A phenylalanine, set in a loop just beyond a helix, was the lone aromatic residue of the binding site on this target, an RCK N-terminal domain-containing protein from Planctomycetota. All structures and outcomes here were computed rather than measured, so every effect on binding is a prediction.

Target sequence: MEWTDTMMLEPTRKISITDSQRSLSCARVITVQGVTLLQVEDKSSAGIDSALEVLRGFRAIGRHVVLCDTTDLVVGRQFGKRVVECGTAELLVSCGLSGREIAIGARDAGLSLANVVVCSQAMAATEVMASRLVPGDTILLLGVNSELSEHLVAAIDERLSVKLAA

Starting sequence of the 65-residue minibinder: SKEEEERIAQQVTHMGLRAIAMAKRDPEKGKEYKRAFEEAAKKHPKAYKEFMKALAKLRRAGKID

In silico complex, binder last:
Amino acid sequence: MEWTDTMMLEPTRKISITDSQRSLSCARVITVQGVTLLQVEDKSSAGIDSALEVLRGFRAIGRHVVLCDTTDLVVGRQFGKRVVECGTAELLVSCGLSGREIAIGARDAGLSLANVVVCSQAMAATEVMASRLVPGDTILLLGVNSELSEHLVAAIDERLSVKLAA
Amino acid sequence: SKEEEERIAQQVTHMGLRAIAMAKRDPEKGKEYKRAFEEAAKKHPKAYKEFMKALAKLRRAGKID
Repeated sequence: MEWTDTMMLEPTRKISITDSQRSLSCARVITVQGVTLLQVEDKSSAGIDSALEVLRGFRAIGRHVVLCDTTDLVVGRQFGKRVVECGTAELLVSCGLSGREIAIGARDAGLSLANVVVCSQAMAATEVMASRLVPGDTILLLGVNSELSEHLVAAIDERLSVKLAA
Repeated sequence: SKEEEERIAQQVTHMGLRAIAMAKRDPEKGKEYKRAFEEAAKKHPKAYKEFMKALAKLRRAGKID
């Protein structure tokens, strides 16, 4: 499948995207200091699963990493298994009420204990995530709003832009 | 509105990215997702442009061909 500017097509009959927008997931791509972030704000299980498939489709240059704030998500151990098996995550940081459950699922699917971190609060999770990242990593953000993602981006920028004073 | 344009752009971006991700694993599903993306992109040229920026970021990072 080729993705080029040649996708210019003839106008077709109008199809309202507005009605489908209520069920569509949203994705935003952010790059900072060699780290790639895929922010998905969709809360539906279909949107979350689609996000894991997107992550899986990226070439494995660096690690695939997941940060999941479970506060407004309906997720459990089976989702944690899919993070590893489908998303190919090598690091999971989670928080919120179901954070422990998805961590157990990820461990059951083979992610080592050293690479599963459960935080009590979303801000703490962003700090832990920023401290563990290296250039080349790709992070899928699930349940993380724009305010929290901006904090994470700033933390990554600060931590990875530190120049070595000669 | 700018907020609505940004939301549409993010939705079109997800549609495009899922089509790319599915292309090898399930070519028929990938084609279906690509058609849906193409229809949305034709209706929303600004969203298509934003998707192409996101794709360029991913290509520059080596995540997508």

That phenylalanine was Phe58. In the starting model, the binder's first helix lay against target residues 24 to 28 and the helix carrying Ser50 and Val54. Its third helix met the target's Val29 and Phe58, and its tail ran past Phe58 and Arg59. Each variant was made from the parent sequence, meaning the best design up to that point. Swaps always refer to the binder.

## Variant 1: Ala23Val

Ala23, in the binder's first helix, had no steady contact with the target. After Ala23Val, the modelled interface was plausibly as stable as before. Valine found no lasting partner either, so its extra bulk apparently added nothing. The parent sequence was kept.

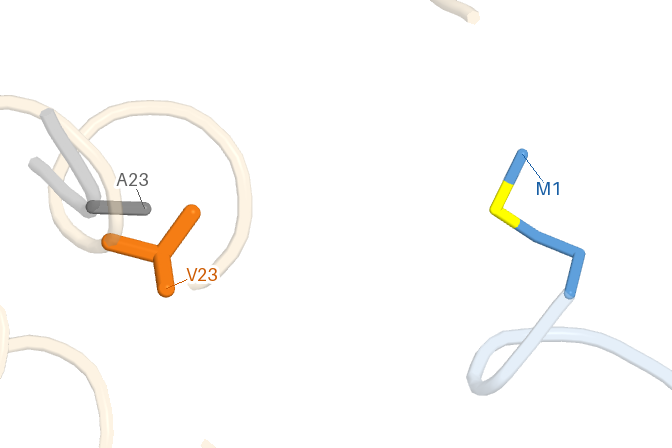
Ala23Val is shown near the target's Met1, with the old side chain in gray, the new one in orange and target residues in blue. Here and below, any dashes link polar atoms that lie close in one sampled model; the text goes by what most predictions agree on, which may be fewer bonds.

## Variant 2: Leu17Ile + Ala19Val

Both positions lay in the first helix, where Leu17 rested on the target's Val54 and Ala19 had no regular partner. With this pair, predicted binding got far worse. The binder took a different pose, with Ile17 against the target's Ile15 and Val19 still unengaged. Both new side chains branch close to the backbone, which helices tolerate poorly, but neither could be blamed individually. Both were dropped.

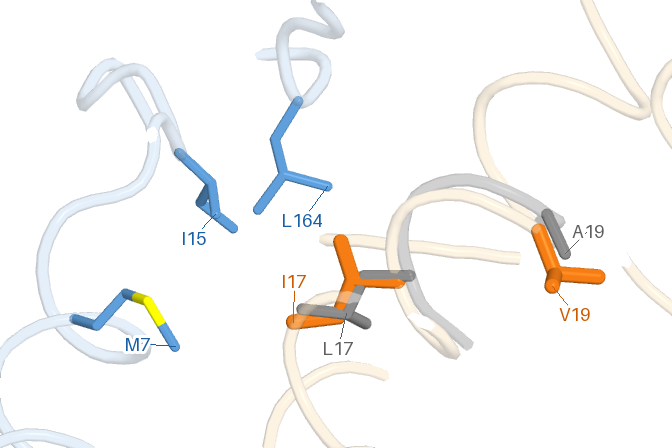
Leu17Ile + Ala19Val is shown with the target's Met7, Ile15 and Leu164, the old binder laid onto the new pose.

## Variant 3: Met22Ala

Met22, also in the first helix, leaned on the target's Glu53. Once Met22Ala went ahead, the parent sequence was outperformed by a large margin in predicted binding. Alanine made no steady contact. Elsewhere, the binder's Lys24 gained a hydrogen bond to the backbone of the target's Gly57, while Gln11 and His14 gave up some contacts with target residues 25 to 27. A long, greasy side chain is a poor match for a carboxylate, and trimming it may have let the helix settle more comfortably. This variant became the parent sequence.

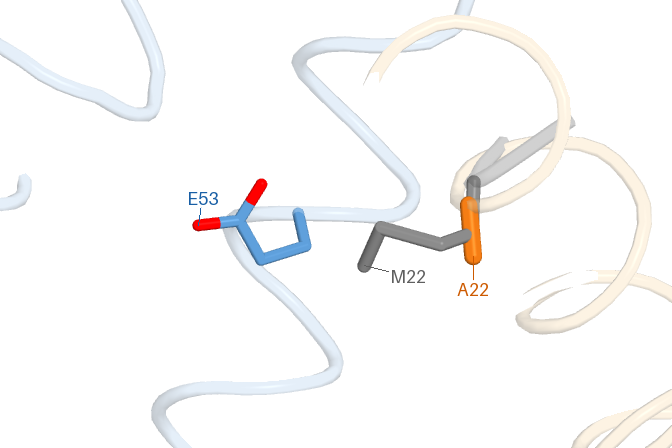
Met22Ala is shown beside the target's Glu53.

## Variant 4: Glu39Asp + Leu58Phe

Glu39, in the binder's second helix, touched the target's Ile15, and Leu58, in the third, nestled against the target's Val29 and Phe58. The variant was predicted to lower affinity severely. No reliable binding arrangement emerged, so there were no new contacts to read. A rigid ring may have crowded the space that leucine filled, although the shortened acid could also have contributed. Neither swap was kept.

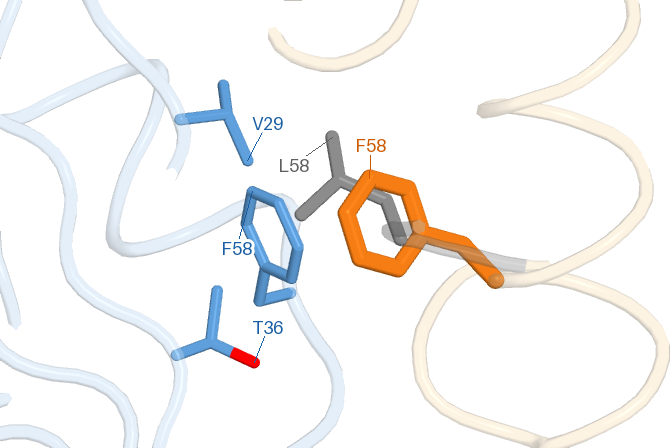
Leu58Phe is shown with the target's Val29, Thr36 and Phe58.

## Variant 5: Arg18Tyr + Ala21Asn

In the first helix, Arg18 grazed the target's Ser50 and Val54, while Ala21 lay lightly against Glu53, Val54 and Gly57. The two swaps gave what was likely a far poorer binder in the prediction. The pose changed: Tyr18 lay on the target's Pro135 and Leu160, and Asn21 met Val162 and Lys163, hydrogen bonding to the latter's backbone. One or both replacements may have fitted badly against the target helix, and the new contacts evidently did not compensate. The parent sequence stood.

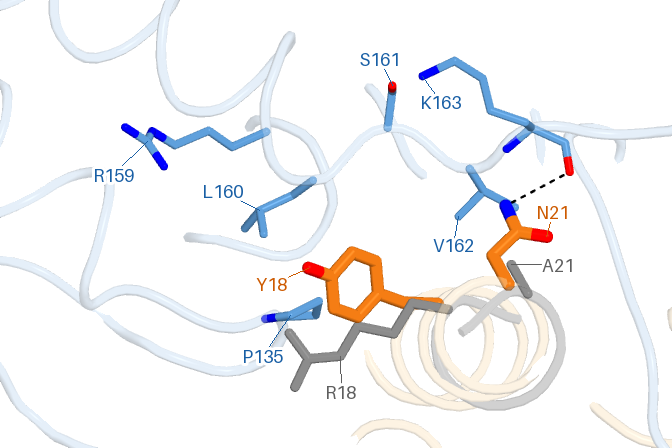
Arg18Tyr + Ala21Asn is shown with the target's Pro135 and residues 159 to 163, the old binder laid onto the new pose.

## Variant 6: Lys63Arg

Lys63, in the binder's tail, lay across the target's Phe58 and paired backbone to backbone with Arg59. It also hydrogen bonded to Thr138 and to the backbones of Ile61 and Gly136. Against the parent sequence, Lys63Arg lost heavily on predicted binding.

Arginine kept the Phe58 and Arg59 contacts but traded the other bonds for ones to Thr36 and the Gly34 backbone. Despite some added packing along the first helix, the binder's Lys57 let go of the target's Val29, and Lys24 lost its bond to Gly57. The charge was unchanged, which suggested that the site suited the compact tip of lysine better than a broad guanidinium group. Lysine stayed.

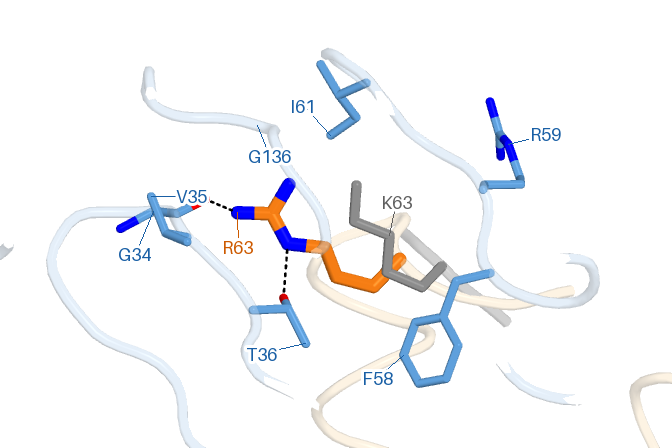
Lys63Arg is shown among the target's Gly34, Thr36, Phe58, Arg59, Ile61 and Gly136.

## Variant 7: Arg18Lys

The binder's Arg18 only brushed the target's Ser50 and Val54. After Arg18Lys, the modelled interface was plausibly less stable. Lysine settled onto Ser50, while the binder's His14 lost its hydrogen bond to that serine and gained contact with Ala27. The lysine may have disturbed its neighbour one helical turn away, a cost that would depend on what occupied position 14. The swap was set aside.

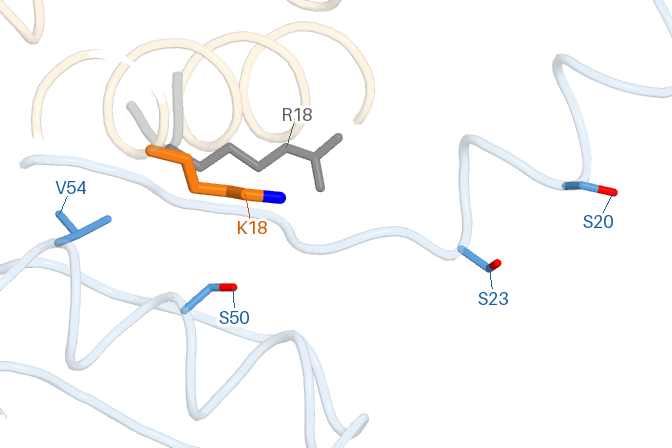
Arg18Lys is shown with the target's Ser20, Ser23, Ser50 and Val54.

## Variant 8: Lys42Arg

Lys42, in the second helix, just reached the target's Thr12. With Lys42Arg, computed binding got worse. Arginine merely skimmed Met7 and Thr12. The binder's His14 regained contacts with Ser25 and Ala27, but its Gly62 lost a backbone hydrogen bond to the target's Arg59. These scattered changes offered no clear explanation, and the parent sequence was retained.

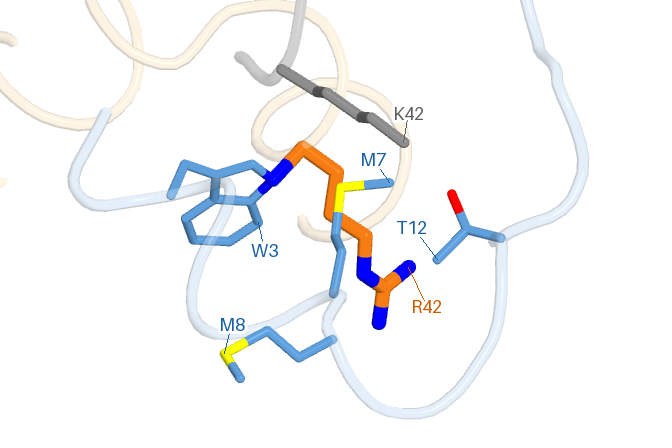
Lys42Arg is shown near the target's Trp3, Met7, Met8 and Thr12.

## Variant 9: Leu17Phe + Glu39Lys

The binder's Leu17 sat on the target's Val54, and Glu39 on Ile15. With both swaps made, the parent sequence remained much the better predicted binder. The variant could not be placed on the target with confidence. Phenylalanine may have been too bulky at position 17, or the charge reversal at 39 may have been disruptive. Each position had now appeared in two unfavorable pairs, but never alone. Both swaps were discarded.

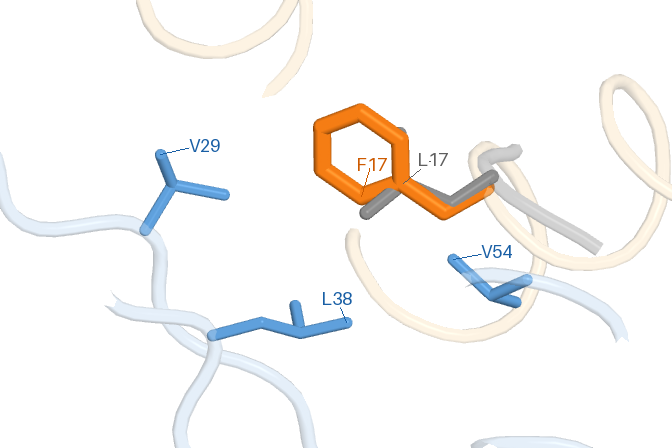
Leu17Phe is shown with the target's Val29, Leu38 and Val54, the variant laid onto the earlier design's pose.

## Variant 10: His14Phe

His14, in the first helix, touched the target's Ser25 and hydrogen bonded to Ser50. His14Phe was predicted to enhance affinity. The pose shifted, and the new ring lay against Ser25, Ala27, Val40 and Ser50. These small and aliphatic residues, spanning the target's strands and helix, probably suited a nonpolar ring well enough to repay the lost hydrogen bond. The new parent sequence carried Met22Ala + His14Phe.

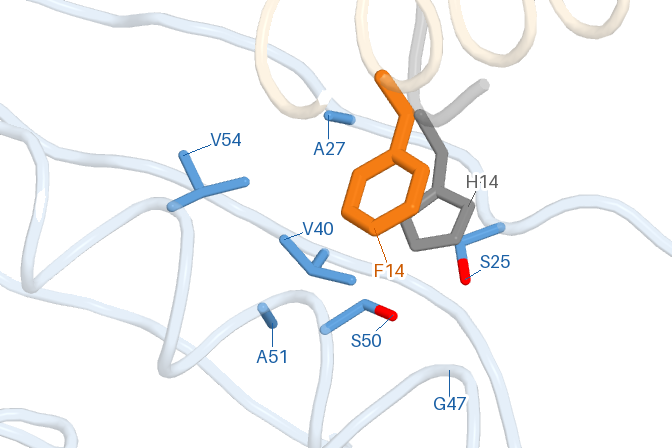
His14Phe is shown among the target's Ser25, Ala27, Val40, Gly47, Ser50, Ala51 and Val54.

## Variant 11: Ile64Val

Ile64, in the tail, rested on the target's Phe58. Ile64Val gave a binder that was likely on par with the parent sequence in the prediction. Valine kept the contact, and a shift in pose brought the binder's Gln11 against the target's Leu24. The extra carbon of isoleucine seemed dispensable, but with no gain the swap was not adopted.

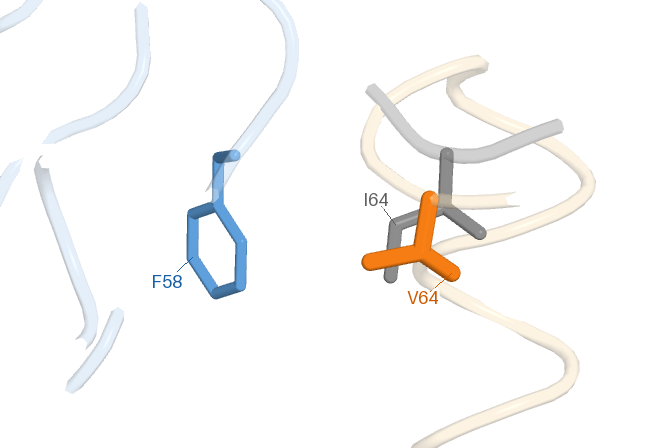
Ile64Val is shown against the target's Phe58.

## Variant 12: Thr13Arg

Thr13, in the first helix, lay against the target's Ala27. Compared with the parent sequence, Thr13Arg likely lost on computed binding. Arginine reached to Val29 and the pose shifted. The binder's Gln10 lost its packing on Cys26 and Ala27 and its backbone hydrogen bond to Ala27. Ile8 gained contact with the target's Leu24, but Arg7 came up against the like charge of the target's Arg28. The long side chain may have levered the helix off the strand. Threonine was kept.

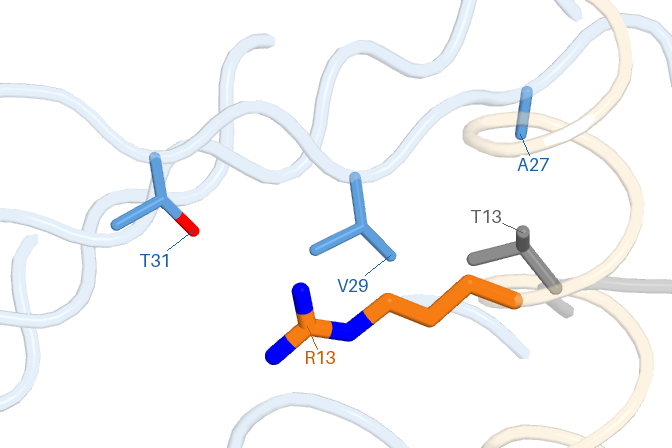
Thr13Arg is shown with the target's Ala27, Val29 and Thr31.

## Variant 13: Ala40Ser

Ala40, in the second helix, had no persistent contact with the target. The modelled interface after Ala40Ser was plausibly just as stable. Serine also stayed out of contact, although the pose shifted and the binder's Gln11 met the target's Leu24. A hydroxyl away from the interface presumably had little to offer, and the parent sequence was unchanged.

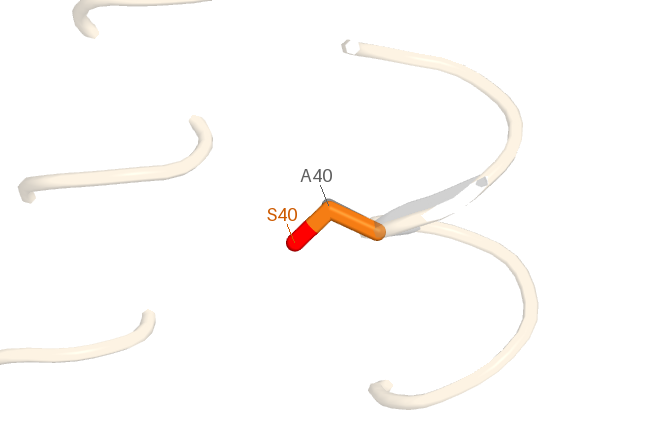
Ala40Ser is shown with the old binder laid onto the new pose and no target residue near enough to draw.

## Variant 14: Gln10Lys + Lys63Tyr

Gln10, in the first helix, lay along the target's Cys26, Ala27 and Arg28, with a backbone hydrogen bond to Ala27. Lys63 covered Phe58 and bonded to Thr138 and the backbones of Arg59 and Gly136. For this pair, predicted binding got far worse.

In a shifted pose, Lys10 kept the strand contacts and formed a salt bridge with the target's Glu41, but brought a positive charge close to Arg28. Tyr63 packed against Thr36, Phe58 and Ile61 and kept the bonds to Arg59 and Gly136, yet lost Thr138, as arginine had. Repulsion, the missing bond or both could have been responsible. Neither swap went forward.

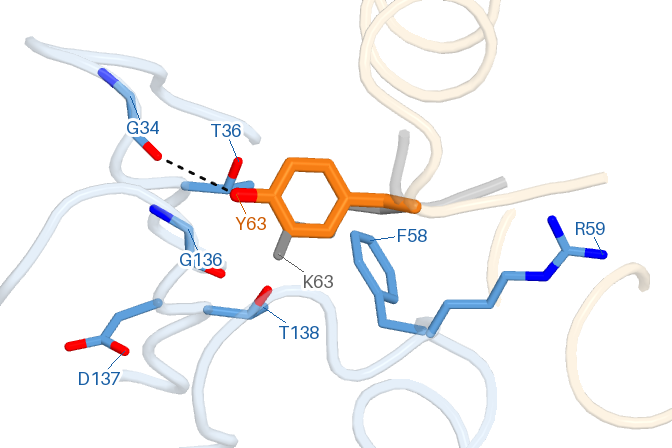
Lys63Tyr is shown with the target's Thr36, Phe58, Arg59, Gly136 and Thr138.

## Variant 15: Gln10Asp + Arg18Lys

The binder's Gln10 lay on target residues 26 to 28, and Arg18 now made only glancing contact with Leu24 and Val54. Once these swaps went ahead, the parent sequence was outperformed in predicted binding.

Asp10 preserved the packing and the backbone bond to Ala27 and added a salt bridge with the target's Arg28. Lys18 lay on Ser50. As the pose shifted, the binder's Phe14 left Ser50 and reached Asp42, and Thr13 came off Ala27. The salt bridge was an attractive explanation, but Gln10Asp was never tested alone. Arg18Lys, unfavorable earlier, might also have behaved differently with no His14 hydrogen bond left to disturb. Both swaps entered the parent sequence.

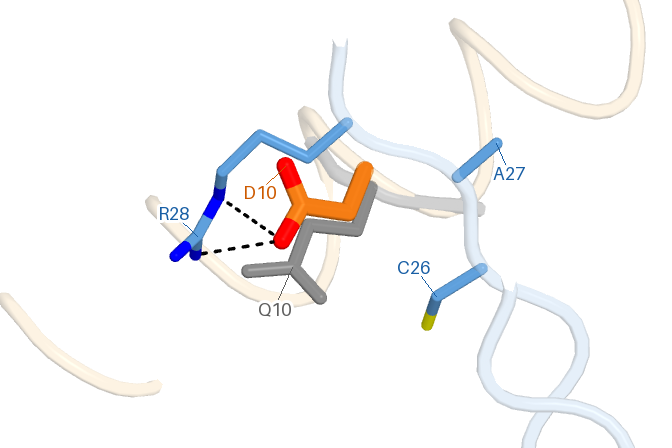
Gln10Asp is shown beside the target's Cys26, Ala27 and Arg28.

## Variant 16: Lys57Thr

Lys57, in the third helix, touched the target's Val29 and Thr31 and hydrogen bonded to the Val29 backbone. Lys57Thr was predicted to preserve affinity. The shorter threonine retained only the Thr31 contact, which suggested that the link from this position to Val29 contributed little. The swap was not adopted.

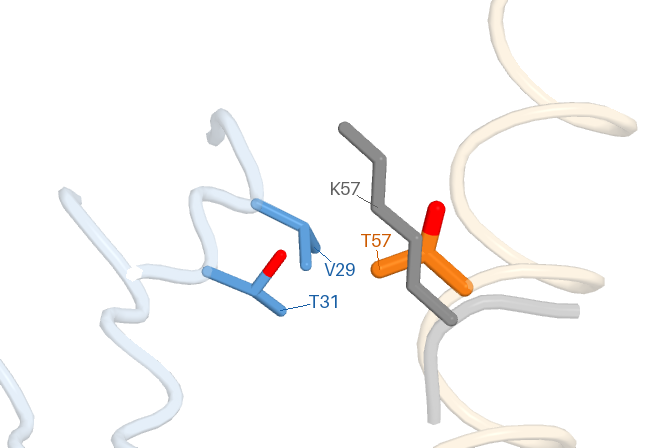
Lys57Thr is shown with the target's Val29 and Thr31.

## What the predictions favored

The best design overall carried Gln10Asp + His14Phe + Arg18Lys + Met22Ala. Its interface was modelled with confidence, and it was predicted to bind far better than the starting design.

Final sequence: SKEEEERIADQVTFMGLKAIAAAKRDPEKGKEYKRAFEEAAKKHPKAYKEFMKALAKLRRAGKID

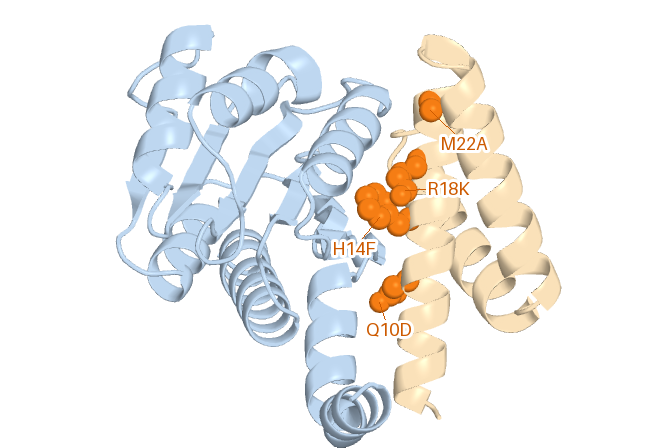
The whole final complex is shown with the target in pale blue, the binder in pale orange and side chains that differ from the start as orange spheres.

Along the binder's first helix, the predictions favored a nonpolar ring at position 14, which finally lay against the target's residues 25 to 27, Val40, Asp42 and Ala51. They favored alanine over methionine at 22, near Glu53, and threonine over a long arginine at 13. Aspartate at 10, bonded to the Ala27 backbone and paired with Arg28, was favored together with lysine at 18 on Ser50.

At the other end of the interface, they favored lysine at 63, crossing the target's Phe58 to reach Gly136 and Thr138. Even arginine was a poor substitute. Position 64 accepted either isoleucine or valine against Phe58, and position 57 either lysine or threonine. Away from the main contacts, small swaps at 23 and 40 made little difference, while arginine at 42 was disfavored.

The remaining cautions came only from paired swaps. The predictions favored keeping leucine at 17 on the target's Val54, alanine at 21 beside it, leucine at 58 on the target's Val29 and Phe58, and glutamate at 39. They argued against aromatic rings at 17, 18, 58 and 63, and against a positive charge at 10, next to the target's Arg28.